The starting design is a 115-residue nanobody set against a largely helical face of its target, a lysozyme inhibitor LprI-like N-terminal domain-containing protein from Rhodobacterales. All structures and binding outcomes here are computed, not measured.

Target sequence: MTRGMMIAFALVATAAGADEEFVFHDALVQQCYDNATSGKSQDCVGSAADLCMAQNEGGWSTYGMNFCIGEEFAWWDAVLNREYQRVMAASKQVDTEMAGMQVPSVAGALRDMQRAWIGFRDGTCLYEVSQWSNGTGAGPAHAGCMMRLTAEQALYLAGEGHTQ

Starting design: QVQLQESGGGLVQPGGSLRLSCAASGSIVSLYVVGWYRQPPGKQREWVATILRNGLLQYADSVKGRFAISRDNAKNTVYLQMNDLKPEDTAVYYCNAFRDYRESWGQGTQVTVSS

Co-folded model of the target and the binder:
């Protein structure tokens, strides 16, 4: 067992002196997910980050933009990982049912697609941020690109892996 | 770069109504997240309402049910309809537009609710 004799307790950097408790409404992201997966538009992606920046003092600063966009990114990233695991399990079941038939693995194809997608996302967002010439908008622009593409992939996978 | 011009402020009695306008020029207002903010005398600027790019409307709890934000794309203008005004609503009201990680502010319009 580790003894928590950690000096991190002495490094408690509090936001109490700034009165800058950012409110992020993850319910808005959940509503966007529910609408998109029921066949409605996904043009709501980014709306929770936008509201976070609008309603919080300091939300339009570089810090505020990175925080708010980062919160929505984290939400979509968690969904992406959850949906990937669900689709992977369904894909492995198909592979088990087809064992011995010398057909391509569905689970293998899914894994290869996701690896290629990570490369696509990372490359796309580097390209988009390169247009900022290292200005103060580069961080928020990178975060926004990562969030948007991750949401799109999460929603794609949400529609996959359903037998019927 | 979008430019914003507020108008419609003034003096009103408690219980009265005002409609603020935020006229946009230099760009199309529907491409932006647009919000209303207010700065009461001696206080920090506070958020009032936002219309998101997809048309979703959000309000601060203190104005919910009394204020309504709307957008008229043909006039390139965002409105704040303020009903049942109270002395606590006295402030300079600002509109703000956000796109591409940049925000723009109007100059503000004074609203005074006197008992």
């Amino acid at each position: 067992m580790t003894r928590g004799m950690m000096i991190a307790f002495a490094l408690v950097a509090t936001a109490a002196g700034a009165d800058e408790e950012f409110v992020f409404h993850d319910a808005l992201v959940q509503q966007c997910y529910d609408n998109a997966t029921s066949g409605k538009s996904q043009d709501c992606v980014g709306s929770a980050a936008d509201l976070c920046m609008a309603q919080n003092e300091g939300g339009w600063s570089t810090y505020g933009m990175n925080f708010c966009i980062g919160e929505e990114f984290a939400w979509w990233d968690a969904v992406l990982n959850r949906e990937y695991q669900r689709v992977m399990a369904a894909s492995k079941q198909v592979d088990t049912e087809m064992a011995g038939m010398q057909v391509p693995s569905v689970a293998g194809a899914l894994r290869d697609m996701q690896r290629a997608w990570i490369g696509f996302r990372d490359g796309t967002c580097l390209y988009e941020v390169s247009q900022w010439s290292n200005g103060t908008g580069a961080g928020p622009a990178h975060a926004g690109c990562m969030m948007r593409l991750t949401a799109e992939q999460a929603l794609y996978l949400a529609g996959e892996g359903h037998t019927q | 770069q979008v430019q914003l011009q507020e108008s419609g402020g003034g003096l009103v009695q408690p219980g009265g109504s005002l409609r603020l306008s935020c006229a946009a020029s230099g760009s199309i207002v529907s491409l932006y997240v647009v919000g209303w903010y207010r700065q009461p005398p001696g206080k920090q600027r506070e958020w009032v309402a936002t219309i998101l790019r997809n048309g979703l409307l959000q309000y601060a709890d203190s104005v919910k049910g009394r204020f309504a934000i709307s957008r008229d794309n043909a006039k390139n203008t965002v409105y704040l309809q303020m009903n049942d005004l109270k002395p606590e609503d006295t402030a300079v009201y600002y509109c703000n537009a956000f796109r591409d990680y940049r925000e723009s502010w109007g100059q503000g319009t004074q609203v005074t609710v006197s008992s």

Residues are numbered sequentially along each chain, not by an antibody scheme. The binder's CDR3 supplies two aromatic rings: F98 rests against target M53, W60 and M65, while Y101 lies among target M65, I69, W132, P140 and A141. Binder N96 and E103 also meet target W60.

The rest of the interface gathers mostly around one target helix. There, target D50 touches V33 of CDR1 and forms a salt bridge with R53 of CDR2. Framework Y37 hydrogen-bonds to the backbone of target A54, and framework W47 covers target L51, A54 and Q55. Binder Q58 also reaches target L51, and binder L56 touches target L28.

Each round edits the best design so far, called the template.

## Round 1: Y101→F

All told, the Y101→F variant is predicted to bind more weakly. The CDR3 ring keeps the same target neighbours, and binder E103 even gains a hydrogen bond to target W60. Phenylalanine lacks only the hydroxyl, so that group seems to matter, though the contacts do not show why. Y101 stays.

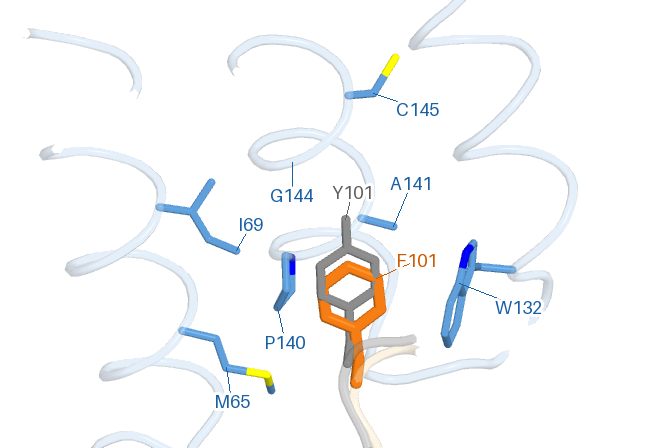
Y101→F, with the old side chain in gray, the new one in orange, and target residues including M65, I69, W132 and P140 in blue. Dashes in these pictures mark polar contacts in a single prediction; the text goes by what most predictions agree on, which may be fewer bonds.

## Round 2: L56→R/N96→Y/D100→P

Applied to the template, L56→R/N96→Y/D100→P strongly disfavors predicted binding. Beforehand, L56 meets target L28, N96 meets target W60, and D100 grazes target W132. Afterwards, the binder cannot be placed reliably. A new charge in CDR2, a bulkier ring or a proline constraining CDR3 could each be responsible, and all are dropped.

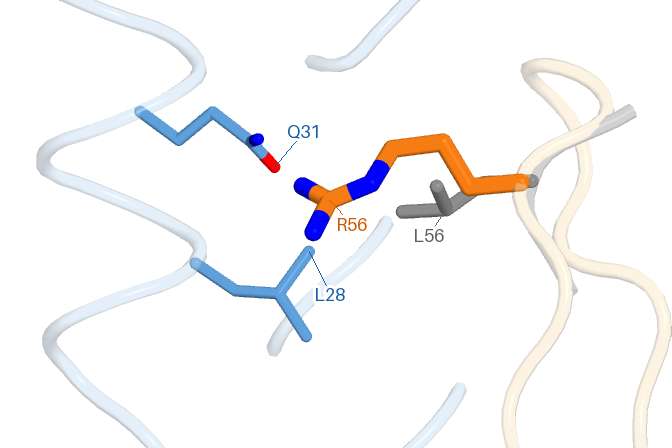
L56→R near target L28 and Q31, with the variant laid onto the template's pose.

## Round 3: L52→Y

As a result of L52→Y, much predicted affinity is lost. This CDR2 leucine only brushes target S47, D50 and L51, yet the tyrosine variant has no dependable docking position. Light contact need not mean spare room, and the larger ring may crowd the helix. L52 stays.

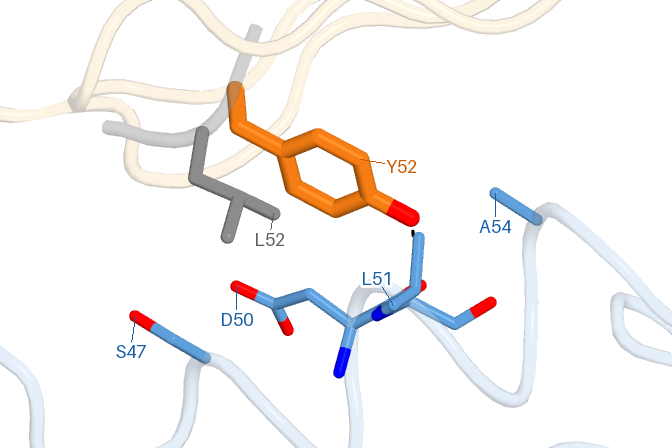
L52→Y beside target S47, D50, L51 and A54.

## Round 4: T50→G/F98→L/Y101→L

The computed change in binding for T50→G/F98→L/Y101→L is a large decrease. Both CDR3 rings give way to smaller side chains, and CDR2 loses a threonine that skims target L51 and A54. The resulting complex is too uncertain to read. Lost aromatic surface is a plausible cause, but this round cannot separate the edits, and none is kept.

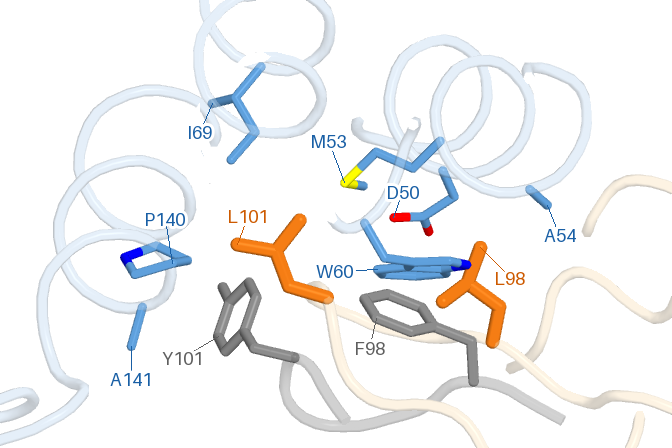
F98→L and Y101→L among target residues including M53, W60, I69 and P140.

## Round 5: I28→D

Overall, the I28→D variant is predicted to bind more strongly. Neither residue at this CDR1 position makes lasting contact with the target, although binder R102 now settles against target W132. The benefit is presumably indirect, perhaps through a change in loop shape. D28 joins the template.

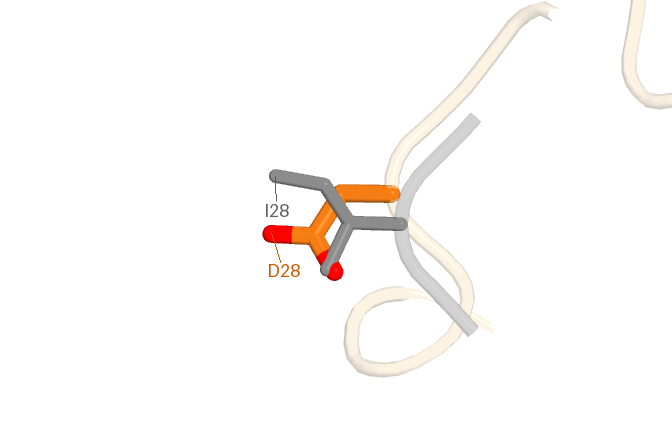
I28→D, with no target residue close enough to be drawn.

## Round 6: Q58→Y

On the new template, Q58→Y is roughly neutral for predicted binding. The tyrosine keeps this CDR2 position's contact with target L51 and extends to target L28. Touching more of the target brings no clear advantage here, so Q58 stays.

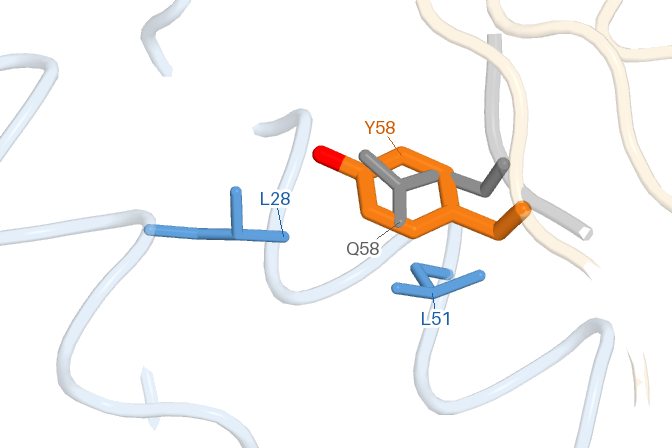
Q58→Y next to target L28 and L51.

## Round 7: Y101→L

With Y101→L, modelled affinity falls sharply. Leucine still meets target W132, P140 and A141 and picks up M65, but it gives up target I69 and G144. Binder R102 also loses target W132. A broad, flat ring probably spans this mostly nonpolar patch better than a short, branched chain. This edit from round 4 is thus damaging even alone, and Y101 stays.

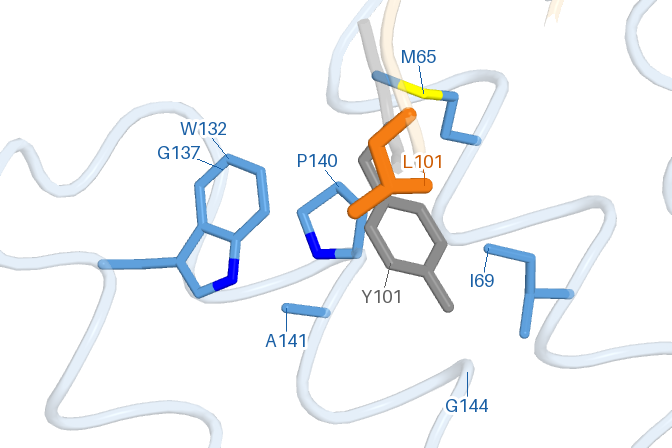
Y101→L among target residues including M65, I69, W132, P140 and G144.

## Round 8: F98→S

For F98→S, the predicted effect on binding is a steep drop. Phenylalanine touches target M53, W60 and M65, whereas serine reaches only W60, and binder N96 loses that tryptophan. Binder T50 and L52 gain contact with target A54 and S47, respectively, without making up the difference. A small polar group likely leaves the greasy surface between the methionines uncovered. F98 stays.

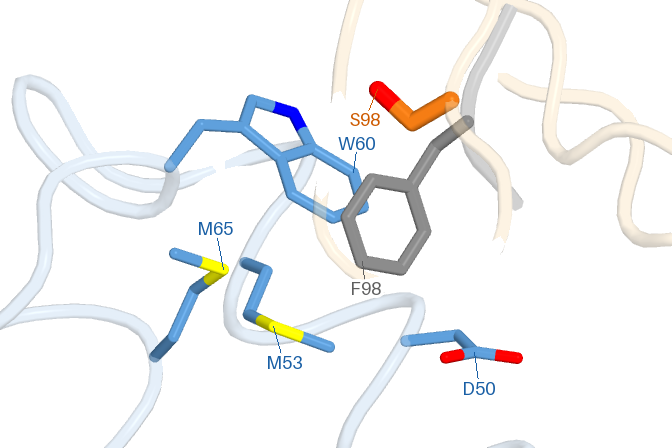
F98→S facing target D50, M53, W60 and M65.

## Round 9: E103→L

All told, the E103→L variant is expected to bind more tightly. Both side chains lie against target W60, but leucine offers the indole ring a nonpolar partner with no charge to pull out of water, which may explain the gain. Elsewhere in CDR3, Y101 gains a hydrogen bond to target R148, while N96 eases off target W60. L103 joins the template.

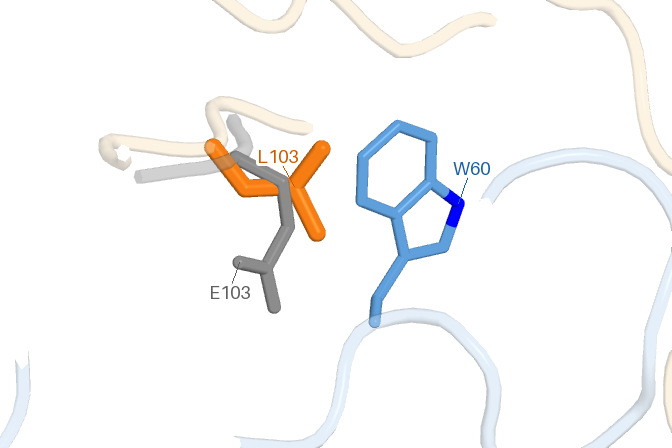
E103→L against target W60.

## Round 10: R53→E/Y101→A/L103→N

Applied to the template, R53→E/Y101→A/L103→N heavily disfavors modelled binding, and no trustworthy arrangement of the complex emerges. The edits put a negative charge where arginine paired with target D50, remove the ring beside target W132, and give target W60 a polar neighbour. Each looks chemically costly, but their shares are unknown. All are discarded.

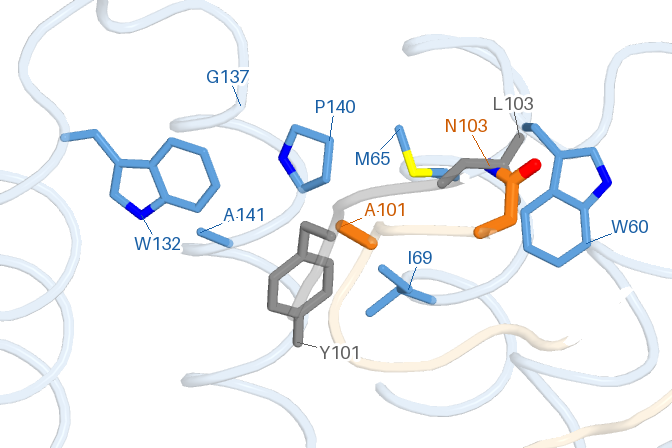
Y101→A and L103→N with target residues including W60, I69, W132 and P140.

## Round 11: L31→K

As a result of L31→K, predicted affinity is neither clearly gained nor lost. Neither leucine nor lysine at this CDR1 position consistently reaches the target, which may be why the added charge is tolerated. The template is unchanged.

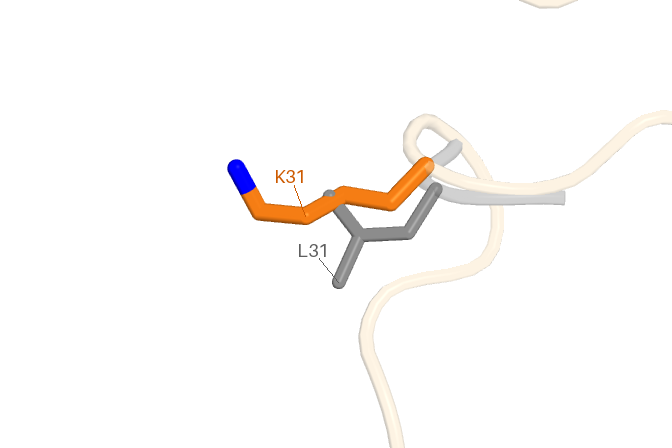
L31→K, with no target residue near enough to show.

## Round 12: L56→F/N96→S/L103→M

The computed change in binding for L56→F/N96→S/L103→M is a large decrease. F56 reaches target L28, which L56 no longer holds in this template, and M103 stays on target W60. However, S96 gives up a faint contact with that tryptophan, and binder Y101 loses its hydrogen bond to target R148. These modest shifts do not readily explain so large a drop or single out an edit. None is kept.

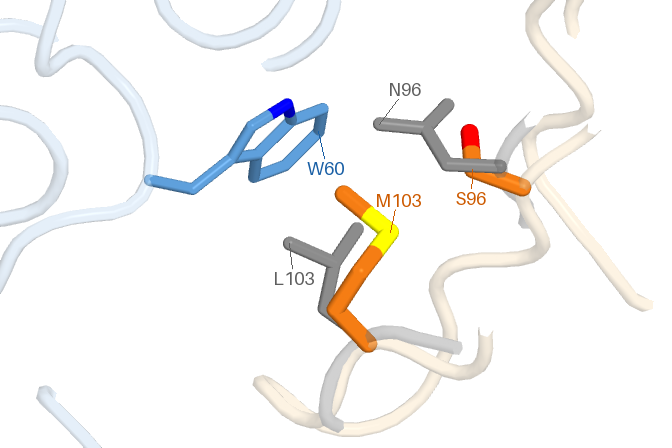
L103→M and N96→S around target W60.

## Round 13: L31→K/Q58→G/R99→Y

Taken as a whole, the L31→K/Q58→G/R99→Y variant is predicted to bind more strongly. Binder positions 31 and 99 make no lasting target contact before or after, and G58 only grazes target L51, where glutamine rested. The new contacts appear elsewhere in CDR2: L52 leans on target S47, and N54 hydrogen-bonds to the same serine.

Glycine may let the loop sit closer to the helix. Still, only L31→K has been tried alone, with little effect, so no single edit earns the credit. All three join the template.

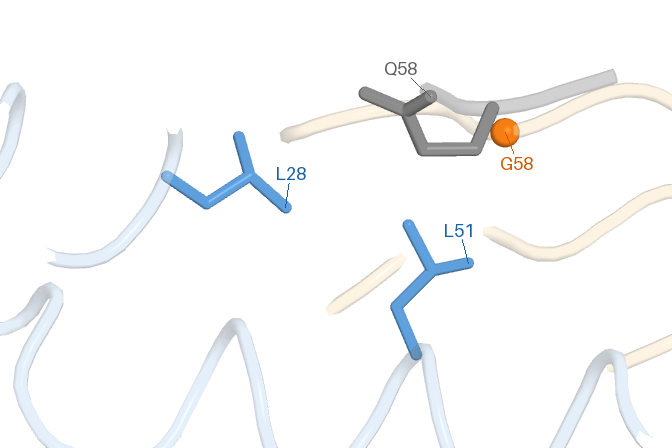
Q58→G near target L28 and L51.

## Round 14: F98→Y

On this template, F98→Y is about neutral for predicted binding. The ring still meets target M53, W60 and M65, and binder Y101 adds a contact with that last methionine. Set beside the serine result, this suggests that the ring does the work and a hydroxyl is merely tolerated. F98 stays.

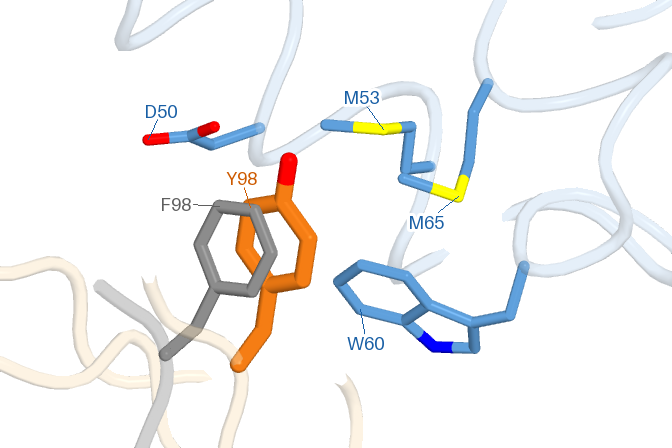
F98→Y facing target D50, M53, W60 and M65.

## Round 15: L103→Y

As a result of L103→Y, predicted affinity is lost. Both residues touch target W60, so the contacts alone do not explain the difference. Since leucine also outperforms glutamate, the site may prefer a compact nonpolar side chain to a larger or more polar one. L103 stays.

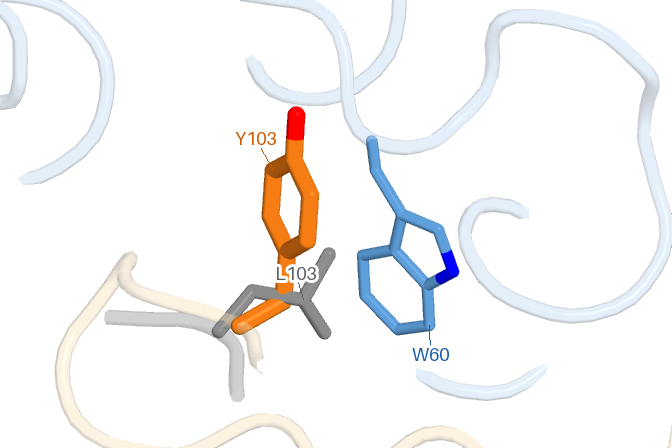
L103→Y against target W60.

## Round 16: R102→H

For R102→H, the modelled change in binding is essentially none. Histidine lies against target W132, as arginine does. Both carry flat groups that can rest on an indole, so this CDR3 contact may not depend on a full positive charge. R102 stays.

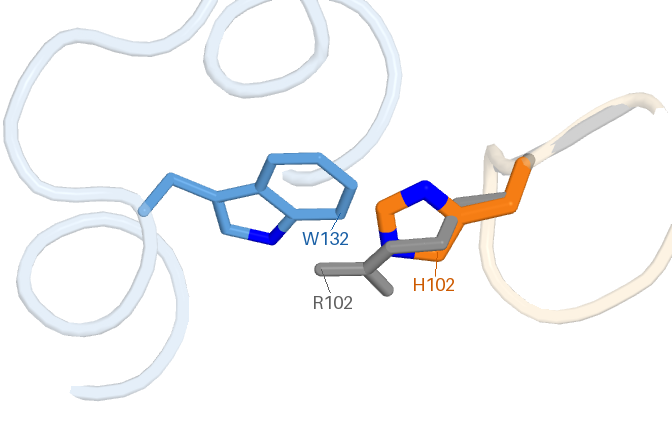
R102→H beside target W132.

## Round 17: T50→N

All told, the T50→N variant is predicted to bind more weakly. This CDR2 position still touches target A54, but framework W47 loses its contact with target L51. Replacing a compact, branched threonine with a more polar amide may disturb the neighbouring packing. T50 stays.

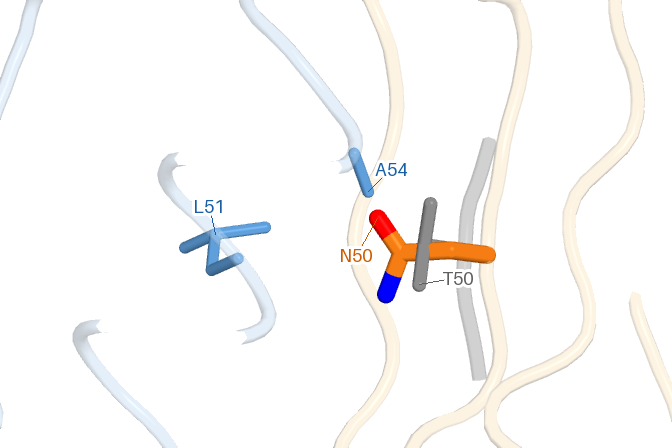
T50→N next to target L51 and A54.

## The final design

The best design is the template from round 13, carrying I28→D/L31→K/Q58→G/R99→Y/E103→L. It is predicted to bind far better than the starting design, and its interface is modelled with confidence.

Final design: QVQLQESGGGLVQPGGSLRLSCAASGSDVSKYVVGWYRQPPGKQREWVATILRNGLLGYADSVKGRFAISRDNAKNTVYLQMNDLKPEDTAVYYCNAFYDYRLSWGQGTQVTVSS

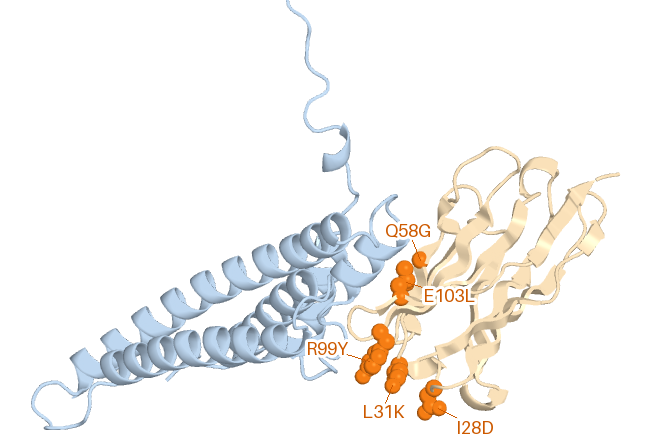
The whole final complex, with the target in pale blue, the binder in pale orange, and side chains that differ from the start as orange spheres.

## What this target wants

The predictions favor a CDR3 that covers the target's nonpolar surface with aromatic rings. Binder position 98 takes phenylalanine or tyrosine against target M53, W60 and M65. Position 101 does best with tyrosine against target I69, W132, P140 and A141. Beside them, leucine is the preferred residue tried at 103, on target W60, and either arginine or histidine serves at 102, on target W132.

Along the target helix from S47 to Q55, the favored binder keeps V33, Y37 and W47, modest side chains at T50 and L52, and the R53 salt bridge to target D50. It adds hydrogen bonds from N54 to target S47 and from Y37 to target W60. Positions with little direct contact matter too: predicted binding improves with D28, and with K31, G58 and Y99 as a set.

The predictions argue against removing the ring at binder position 98 or 101, dropping the hydroxyl at 101, putting a bulky tyrosine at 52 or 103, or placing asparagine at 50.